# Side-chain swaps in a nanobody against a gp18 domain-containing protein

The target is the cyanophage baseplate Pam3 plug gp18 domain-containing protein from Alphaproteobacteria.

Target sequence: MATIIPFNQSPTANFQFEATFDGKSYIVIVTWNLFGQRFYVNIYDTTGVLILSMPMIGSPDTKDISLTAGYFTTKLVYRVKSNNFEVI

Starting nanobody, numbered sequentially: QVQLVESGGGLVRPGGSLRLSCAASGSISSFNVLGWYRQAPGKQRELVARIFSGGLTAYADSVKGRFTISRDNAKNAVYLQMNSLKPEDTAVYYCNAEDLRRGGRQYWGQGTQVTVSS

In silico complex, binder last:
């Protein structure tokens, strides 16, 4: 019962979506960090408070490396091969 | 360099409405996160509302349902529509922009006073 969000970086806007983690709604923004030269995943709650910001670490198809580990039991996984986010 | 200038503050009775505007000297379409903060005398600055580059919004619980944040990229402006105002909304309101591509670099306006009093 995974939610699939295809990643598509726009040259003019950051990629963003809403997701449910542990039964509550959050706002996810994926940005290219100019200083680190890599994508970062930024998660805000619905009151606008930043909960976490971390490098967009990819997962192989056979292993879940959760971007929300330590914060939520719901997983957010970026699948390198398919270029999709999965909410598990 | 980006400059932000707030306007629209003033004195209003409880239950009234105000619309705050924030004019930017640079394009607001390039900012990932735009928002409004407020600071009452003797209190820490608190987040009121945010609008993200794709149009998603977030609100503090104390203002949810009464305030609406919006943006107009053509006018290079951010707005805060404040309805059903209460004395506890009295504060200086600040416009804020955040550039996540530059490590979360923030820009602030000078503030506009909102006073809700009978």
């Amino acid at each position: 019962m995974a939610t699939i969000i295809p990643f598509n970086q726009s040259p003019t806007a950051n990629f963003q979506f809403e997701a449910t983690f542990d039964g509550k709604s959050y706002i996810v923004i994926v940005t290219w960090n100019l200083f680190g030269q890599r994508f970062y995943v930024n998660i805000y709650d619905t009151t606008g408070v930043l909960i976490l910001s971390m490098p967009m670490i990819g997962s192989p198809d056979t292993k879940d490396i959760s971007l929300t580990a330590g914060y939520f039991t719901t997983k957010l996984v970026y699948r390198v091969k398919s270029n999709n986010f999965e909410v598990i | 360099q980006v400059q932000l200038v707030e306007s629209g503050g003033g004195l209003v009775r409880p239950g009234g409405s105000l619309r705050l505007s924030c004019a930017a000297s640079g394009s607001i379409s390039s900012f990932n996160v735009l928002g409004w903060y407020r600071q009452a005398p003797g209190k820490q600055r608190e987040l009121v509302a945010r609008i993200f580059s794709g149009g998603l919004t977030a609100y503090a619980d104390s203002v949810k349902g009464r305030f609406t944040i919006s943006r107009d990229n053509a006018k290079n402006a951010v707005y805060l529509q404040m309805n059903s105002l209460k004395p506890e909304d009295t504060a200086v309101y600040y416009c804020n922009a955040e550039d996540l591509r530059r490590g979360g670099r923030q820009y602030w306006g000078q503030g506009t006073q909102v006073t809700v009093s009978s």

All structures and binding effects described here are computed predictions, not measurements.

## 1. Arg101→Lys

Swapping Arg101→Lys in the binder's CDR3 gives a design that ranks far worse than its parent, the starting nanobody. Arg101 lies against target Leu34, and their backbones share a hydrogen bond. Lysine keeps the charge but yields no reliable binding pose, suggesting that positive charge alone is not enough here.

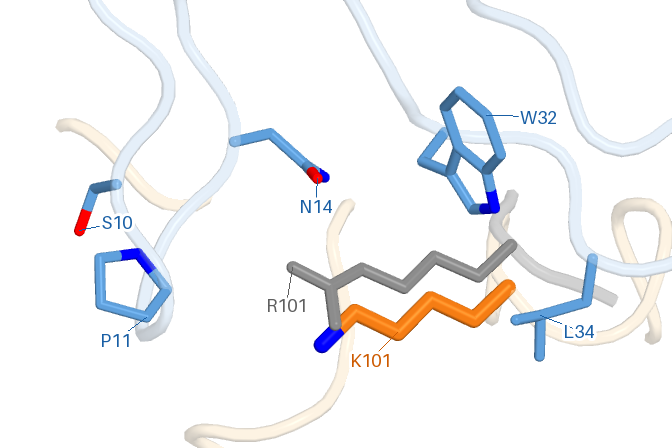
Arg101→Lys overlaid on the parent's pose near target Pro11, Trp32 and Leu34, with the old side chain gray, the new one orange and target residues blue. These views use one predicted model apiece and draw its polar contacts as dashes; the text follows the consensus of the predictions, so the two can differ.

## 2. Ser53→Arg and Gly103→Leu

Together, Ser53→Arg in CDR2 and Gly103→Leu in CDR3 rank far worse. In the parent, Ser53 only grazes target Asn14 and Gln16, as Gly103 does Asn33 and Phe35. With both enlarged, the binder's placement is uncertain. Crowding is plausible, but neither swap can be blamed individually.

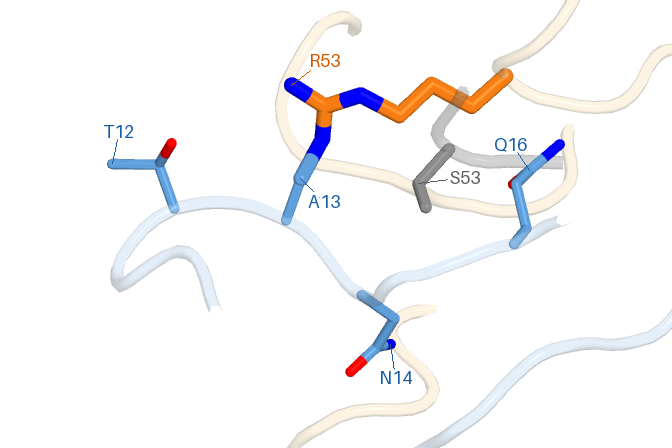
Ser53→Arg beside target Thr12, Ala13, Asn14 and Gln16.

## 3. Ala58→Leu

The CDR2 swap Ala58→Leu ranks far worse than the parent. Alanine's methyl group nestles against the target loop at Thr46 and Thr47, whereas the leucine design has no dependable pose. The loop probably lies too close to admit a larger, branched side chain.

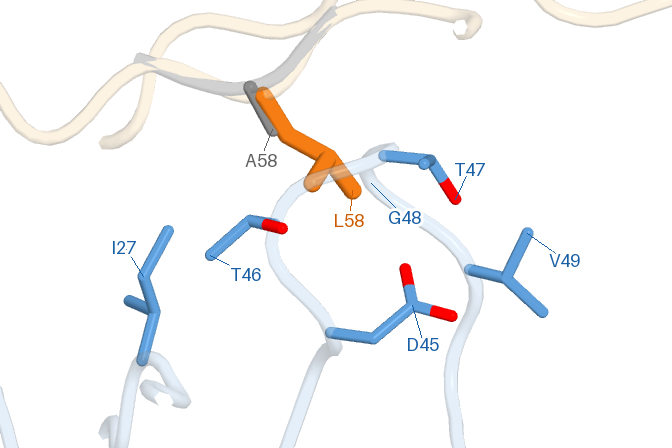
Ala58→Leu on the parent's pose, near target Thr46, Thr47 and Gly48.

## 4. Phe52→Asp

With Phe52→Asp in CDR2, the design ranks worse. The parent's ring covers Ile27, Ile29 and Tyr44, a hydrophobic patch on the target's strands. Aspartate gives no convincing complex, probably because a short, charged side chain covers little of this surface and is costly to bury.

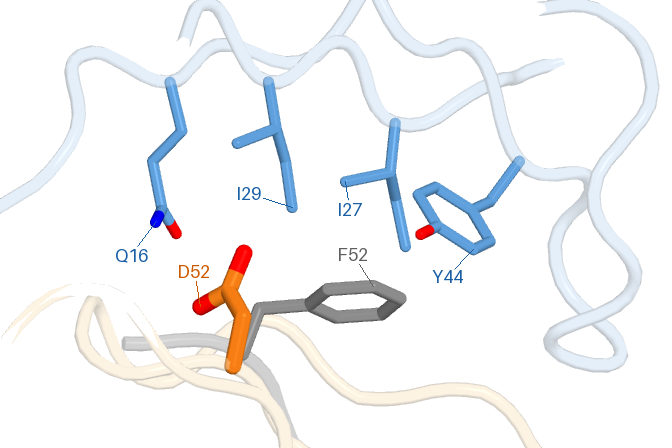
Phe52→Asp on the parent's pose, facing target Ile27, Ile29 and Tyr44.

## 5. Phe52→Thr

Phe52→Thr, at the same binder position, ranks far worse than the parent. The binder can no longer be placed with confidence over target Ile27, Ile29 and Tyr44. Threonine is neutral, so the loss of the broad ring explains both results better than charge does.

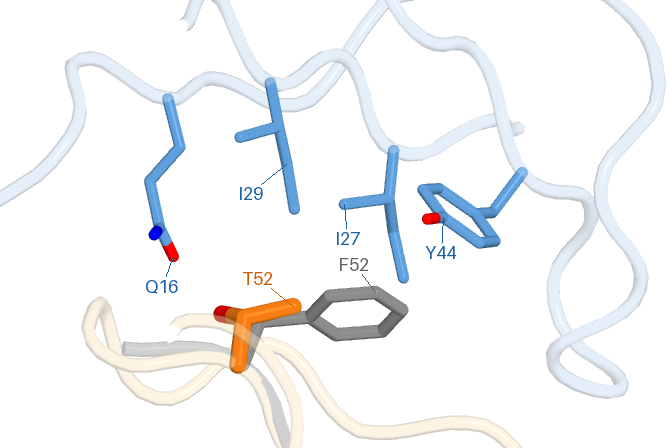
Phe52→Thr on the parent's pose, with target Gln16, Ile27, Ile29 and Tyr44.

## 6. Gly54→Tyr

Gly54→Tyr in CDR2 ranks about level with the parent and is not kept. Glycine's backbone hydrogen-bonds to target Gln16. Tyrosine instead bonds to the backbone of Asn14 and lies along Asn14, Phe15 and Gln16. Binder Ser53 also settles against Asn14 and gains hydrogen bonds to it and to Gln16. This edge appears to have room for a ring, but the added contacts bring no predicted benefit.

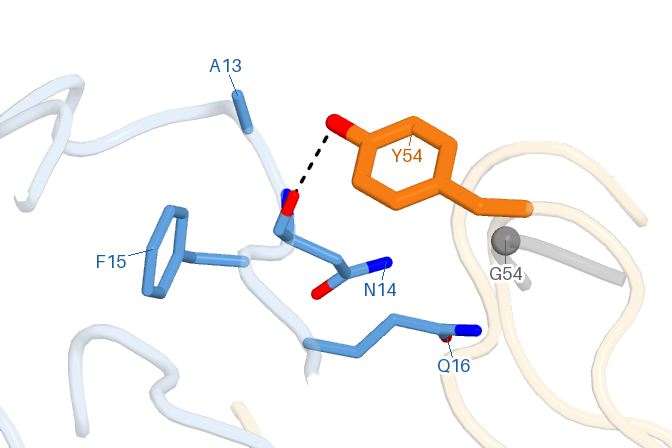
Gly54→Tyr alongside target Asn14, Phe15 and Gln16.

## 7. Leu100→Ser

The design carrying Leu100→Ser in CDR3 ranks far worse. Leucine rests on Thr31 in a target strand, and with serine the binding mode is unresolved. A small hydroxyl side chain probably cannot reach far enough to replace that nonpolar contact.

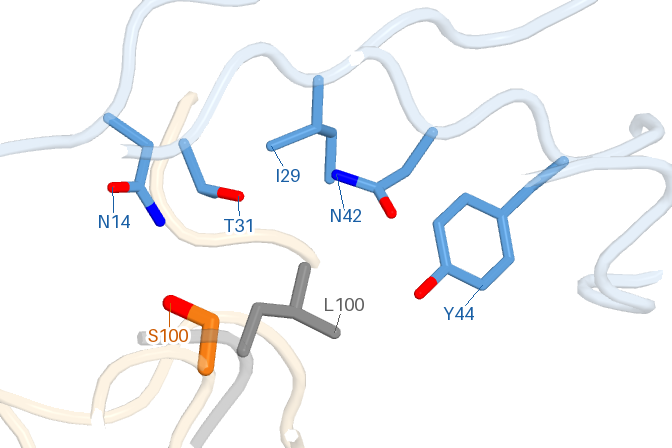
Leu100→Ser on the parent's pose, near target Ile29, Thr31 and Tyr44.

## 8. Ser29→Leu and Leu100→Arg

Pairing Ser29→Leu in CDR1 with Leu100→Arg in CDR3 ranks far worse. Ser29 merely brushes target Thr12, while Leu100 sits against Thr31, and no trustworthy pose emerges once both change. A charge may be unwelcome near Thr31, although the two effects cannot be separated.

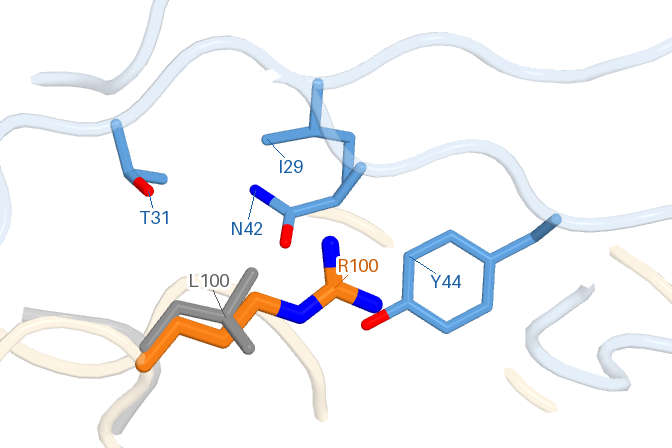
Leu100→Arg on the parent's pose, among target Ile29, Thr31, Asn42 and Tyr44.

## 9. Arg50→Tyr

Arg50→Tyr in CDR2 ranks far worse than the parent. Arginine lies against target Gly48 and hydrogen-bonds to its backbone. The tyrosine design finds no well-defined position, perhaps because a rigid ring cannot deliver a hydrogen-bond donor where the long, flexible arginine does.

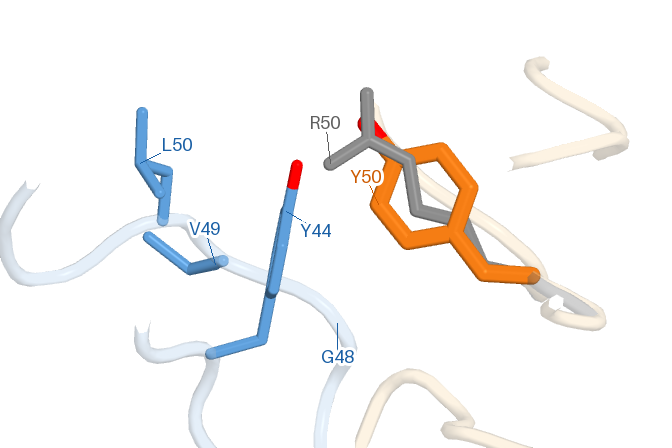
Arg50→Tyr on the parent's pose, beside target Tyr44, Gly48 and Val49.

## 10. Phe52→Leu

With Phe52→Leu, the binder ranks far worse. Leucine remains hydrophobic, yet the fit against target Ile27, Ile29 and Tyr44 is no longer reliably predicted. The patch seems to need the size or flat shape of an aromatic ring as well as a nonpolar surface.

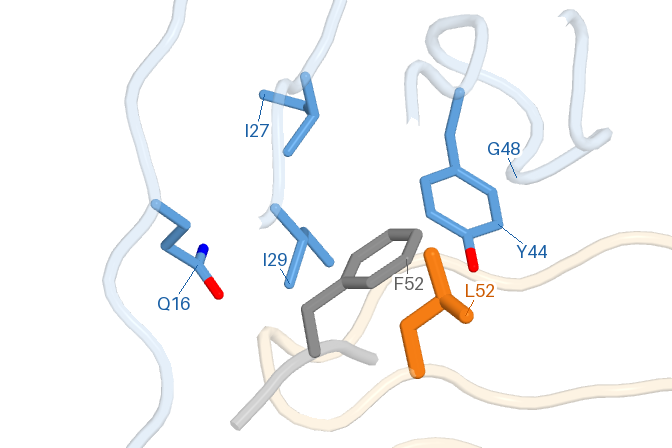
Phe52→Leu with target Ile27, Ile29, Tyr44 and Gly48.

## 11. Asn32→Gln

Asn32→Gln in CDR1 ranks better, and this design becomes the parent. Asparagine touches and hydrogen-bonds to target Asn14. Glutamine, one methylene longer, gives up the bond but touches both Asn14 and Thr31, and binder Arg101 now meets Thr31 too. Fuller packing around Thr31 may outweigh the lost bond.

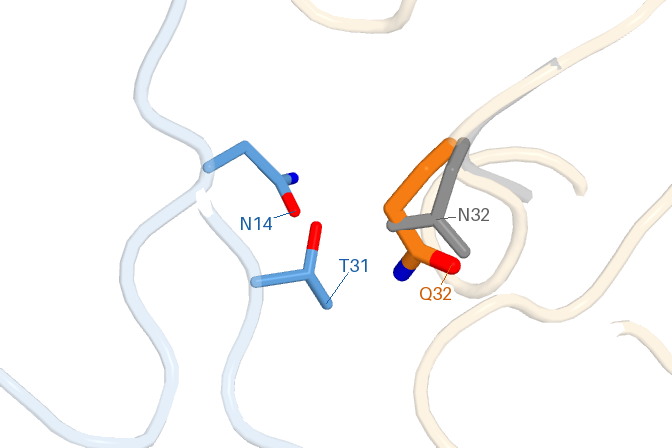
Asn32→Gln with target Asn14 and Thr31.

## 12. Tyr59→His and Arg101→Gln

Adding Tyr59→His in CDR2 and Arg101→Gln in CDR3 ranks better than the Gln32 parent, and both swaps are carried forward. His59 retains the backbone-to-backbone hydrogen bond with target Thr46. Gln101 retains the equivalent bond with Leu34 and still contacts Thr31 and Leu34. Main-chain bonds can survive a change of side chain, but these unchanged contacts do not explain the gain or show which swap supplies it.

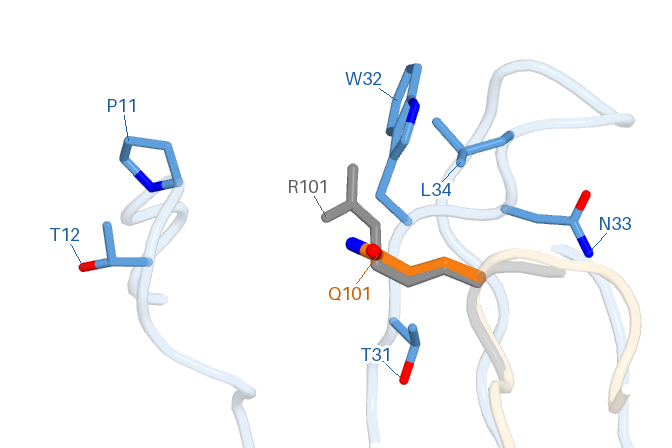
Arg101→Gln near target Pro11, Thr31 and Leu34.

## 13. Ala58→Lys

Made in the new parent, Ala58→Lys ranks far worse. Alanine's close fit against target Thr46 and Thr47 gives way to an uncertain pose. Since charged lysine and nonpolar leucine fare alike here, size is the likely common cause.

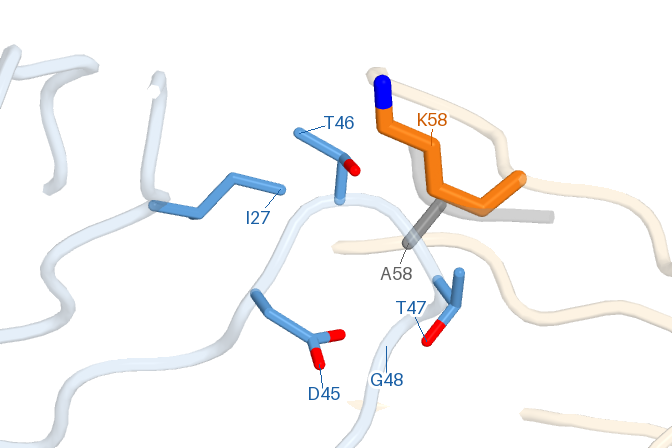
Ala58→Lys beside target Asp45, Thr46 and Thr47.

## 14. Phe52→Leu

Phe52→Leu, now in the binder carrying Gln32, His59 and Gln101, again ranks far worse. Without the ring on target Ile27, Ile29 and Tyr44, no credible arrangement is found. The gains elsewhere apparently do not relieve the dependence on phenylalanine.

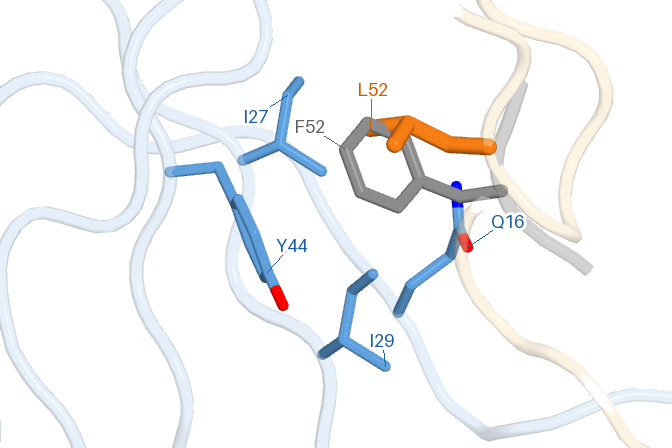
Phe52→Leu near target Gln16, Ile27, Ile29 and Tyr44.

## 15. Leu100→Gln

The CDR3 swap Leu100→Gln ranks worse. Glutamine preserves the contact with target Thr31 and adds a hydrogen bond to Tyr44, while the backbones of binder Gly55 and Leu56 gain bonds to target Gln16. These may not repay the cost of stripping water from an amide. Read alongside serine and arginine, the result suggests a preference for a nonpolar side chain.

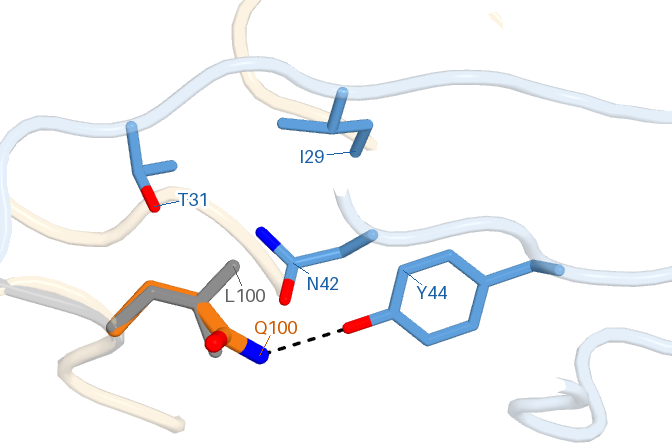
Leu100→Gln among target Ile29, Thr31, Asn42 and Tyr44.

## 16. Ser53→Gly

Ser53→Gly in CDR2 ranks better and is kept. The parent's serine rests against target Asn14, whereas glycine only skims Asn14 and Gln16. Reduced contact does not itself explain the gain, although glycine's backbone freedom may let the loop settle more easily.

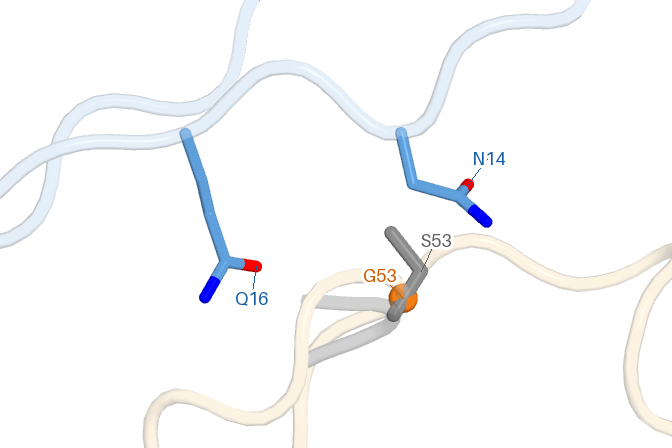
Ser53→Gly beside target Asn14 and Gln16.

## The resulting design and the target's preferences

The best design overall carries Asn32→Gln, Ser53→Gly, Tyr59→His and Arg101→Gln. It ranks far better than the start, and its interface is predicted with confidence.

Final sequence: QVQLVESGGGLVRPGGSLRLSCAASGSISSFQVLGWYRQAPGKQRELVARIFGGGLTAHADSVKGRFTISRDNAKNAVYLQMNSLKPEDTAVYYCNAEDLQRGGRQYWGQGTQVTVSS

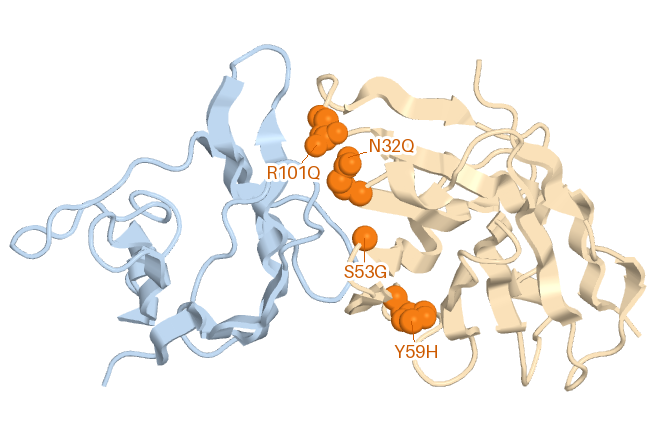
The whole final complex, with the target pale blue, the binder pale orange and side chains that differ from the start as orange spheres.

The predictions favor nonpolar cover for the target's strands, with the aromatic binder Phe52 over Ile27, Ile29 and Tyr44, and binder Leu100 on Thr31. Against the target loop from Thr46 to Gly48, they favor a small Ala58 and the long hydrogen-bond donor Arg50. Binder positions 59 and 101 pair through their backbones with target Thr46 and Leu34. Histidine and glutamine are favored there as a pair, and in the final model Gln101 also bonds to the backbone of target Pro11.

Glutamine is preferred at binder position 32, where it reaches target Thr31, and glycine at 53. Binder Leu47, Leu56 and Arg102 also line the interface, but their preferences are untested.

The predictions argue against removing the ring at 52, adding bulk at 58, making 100 polar, or placing tyrosine at 50 or lysine at 101. Extra hydrogen bonds alone are no assurance of stronger predicted binding.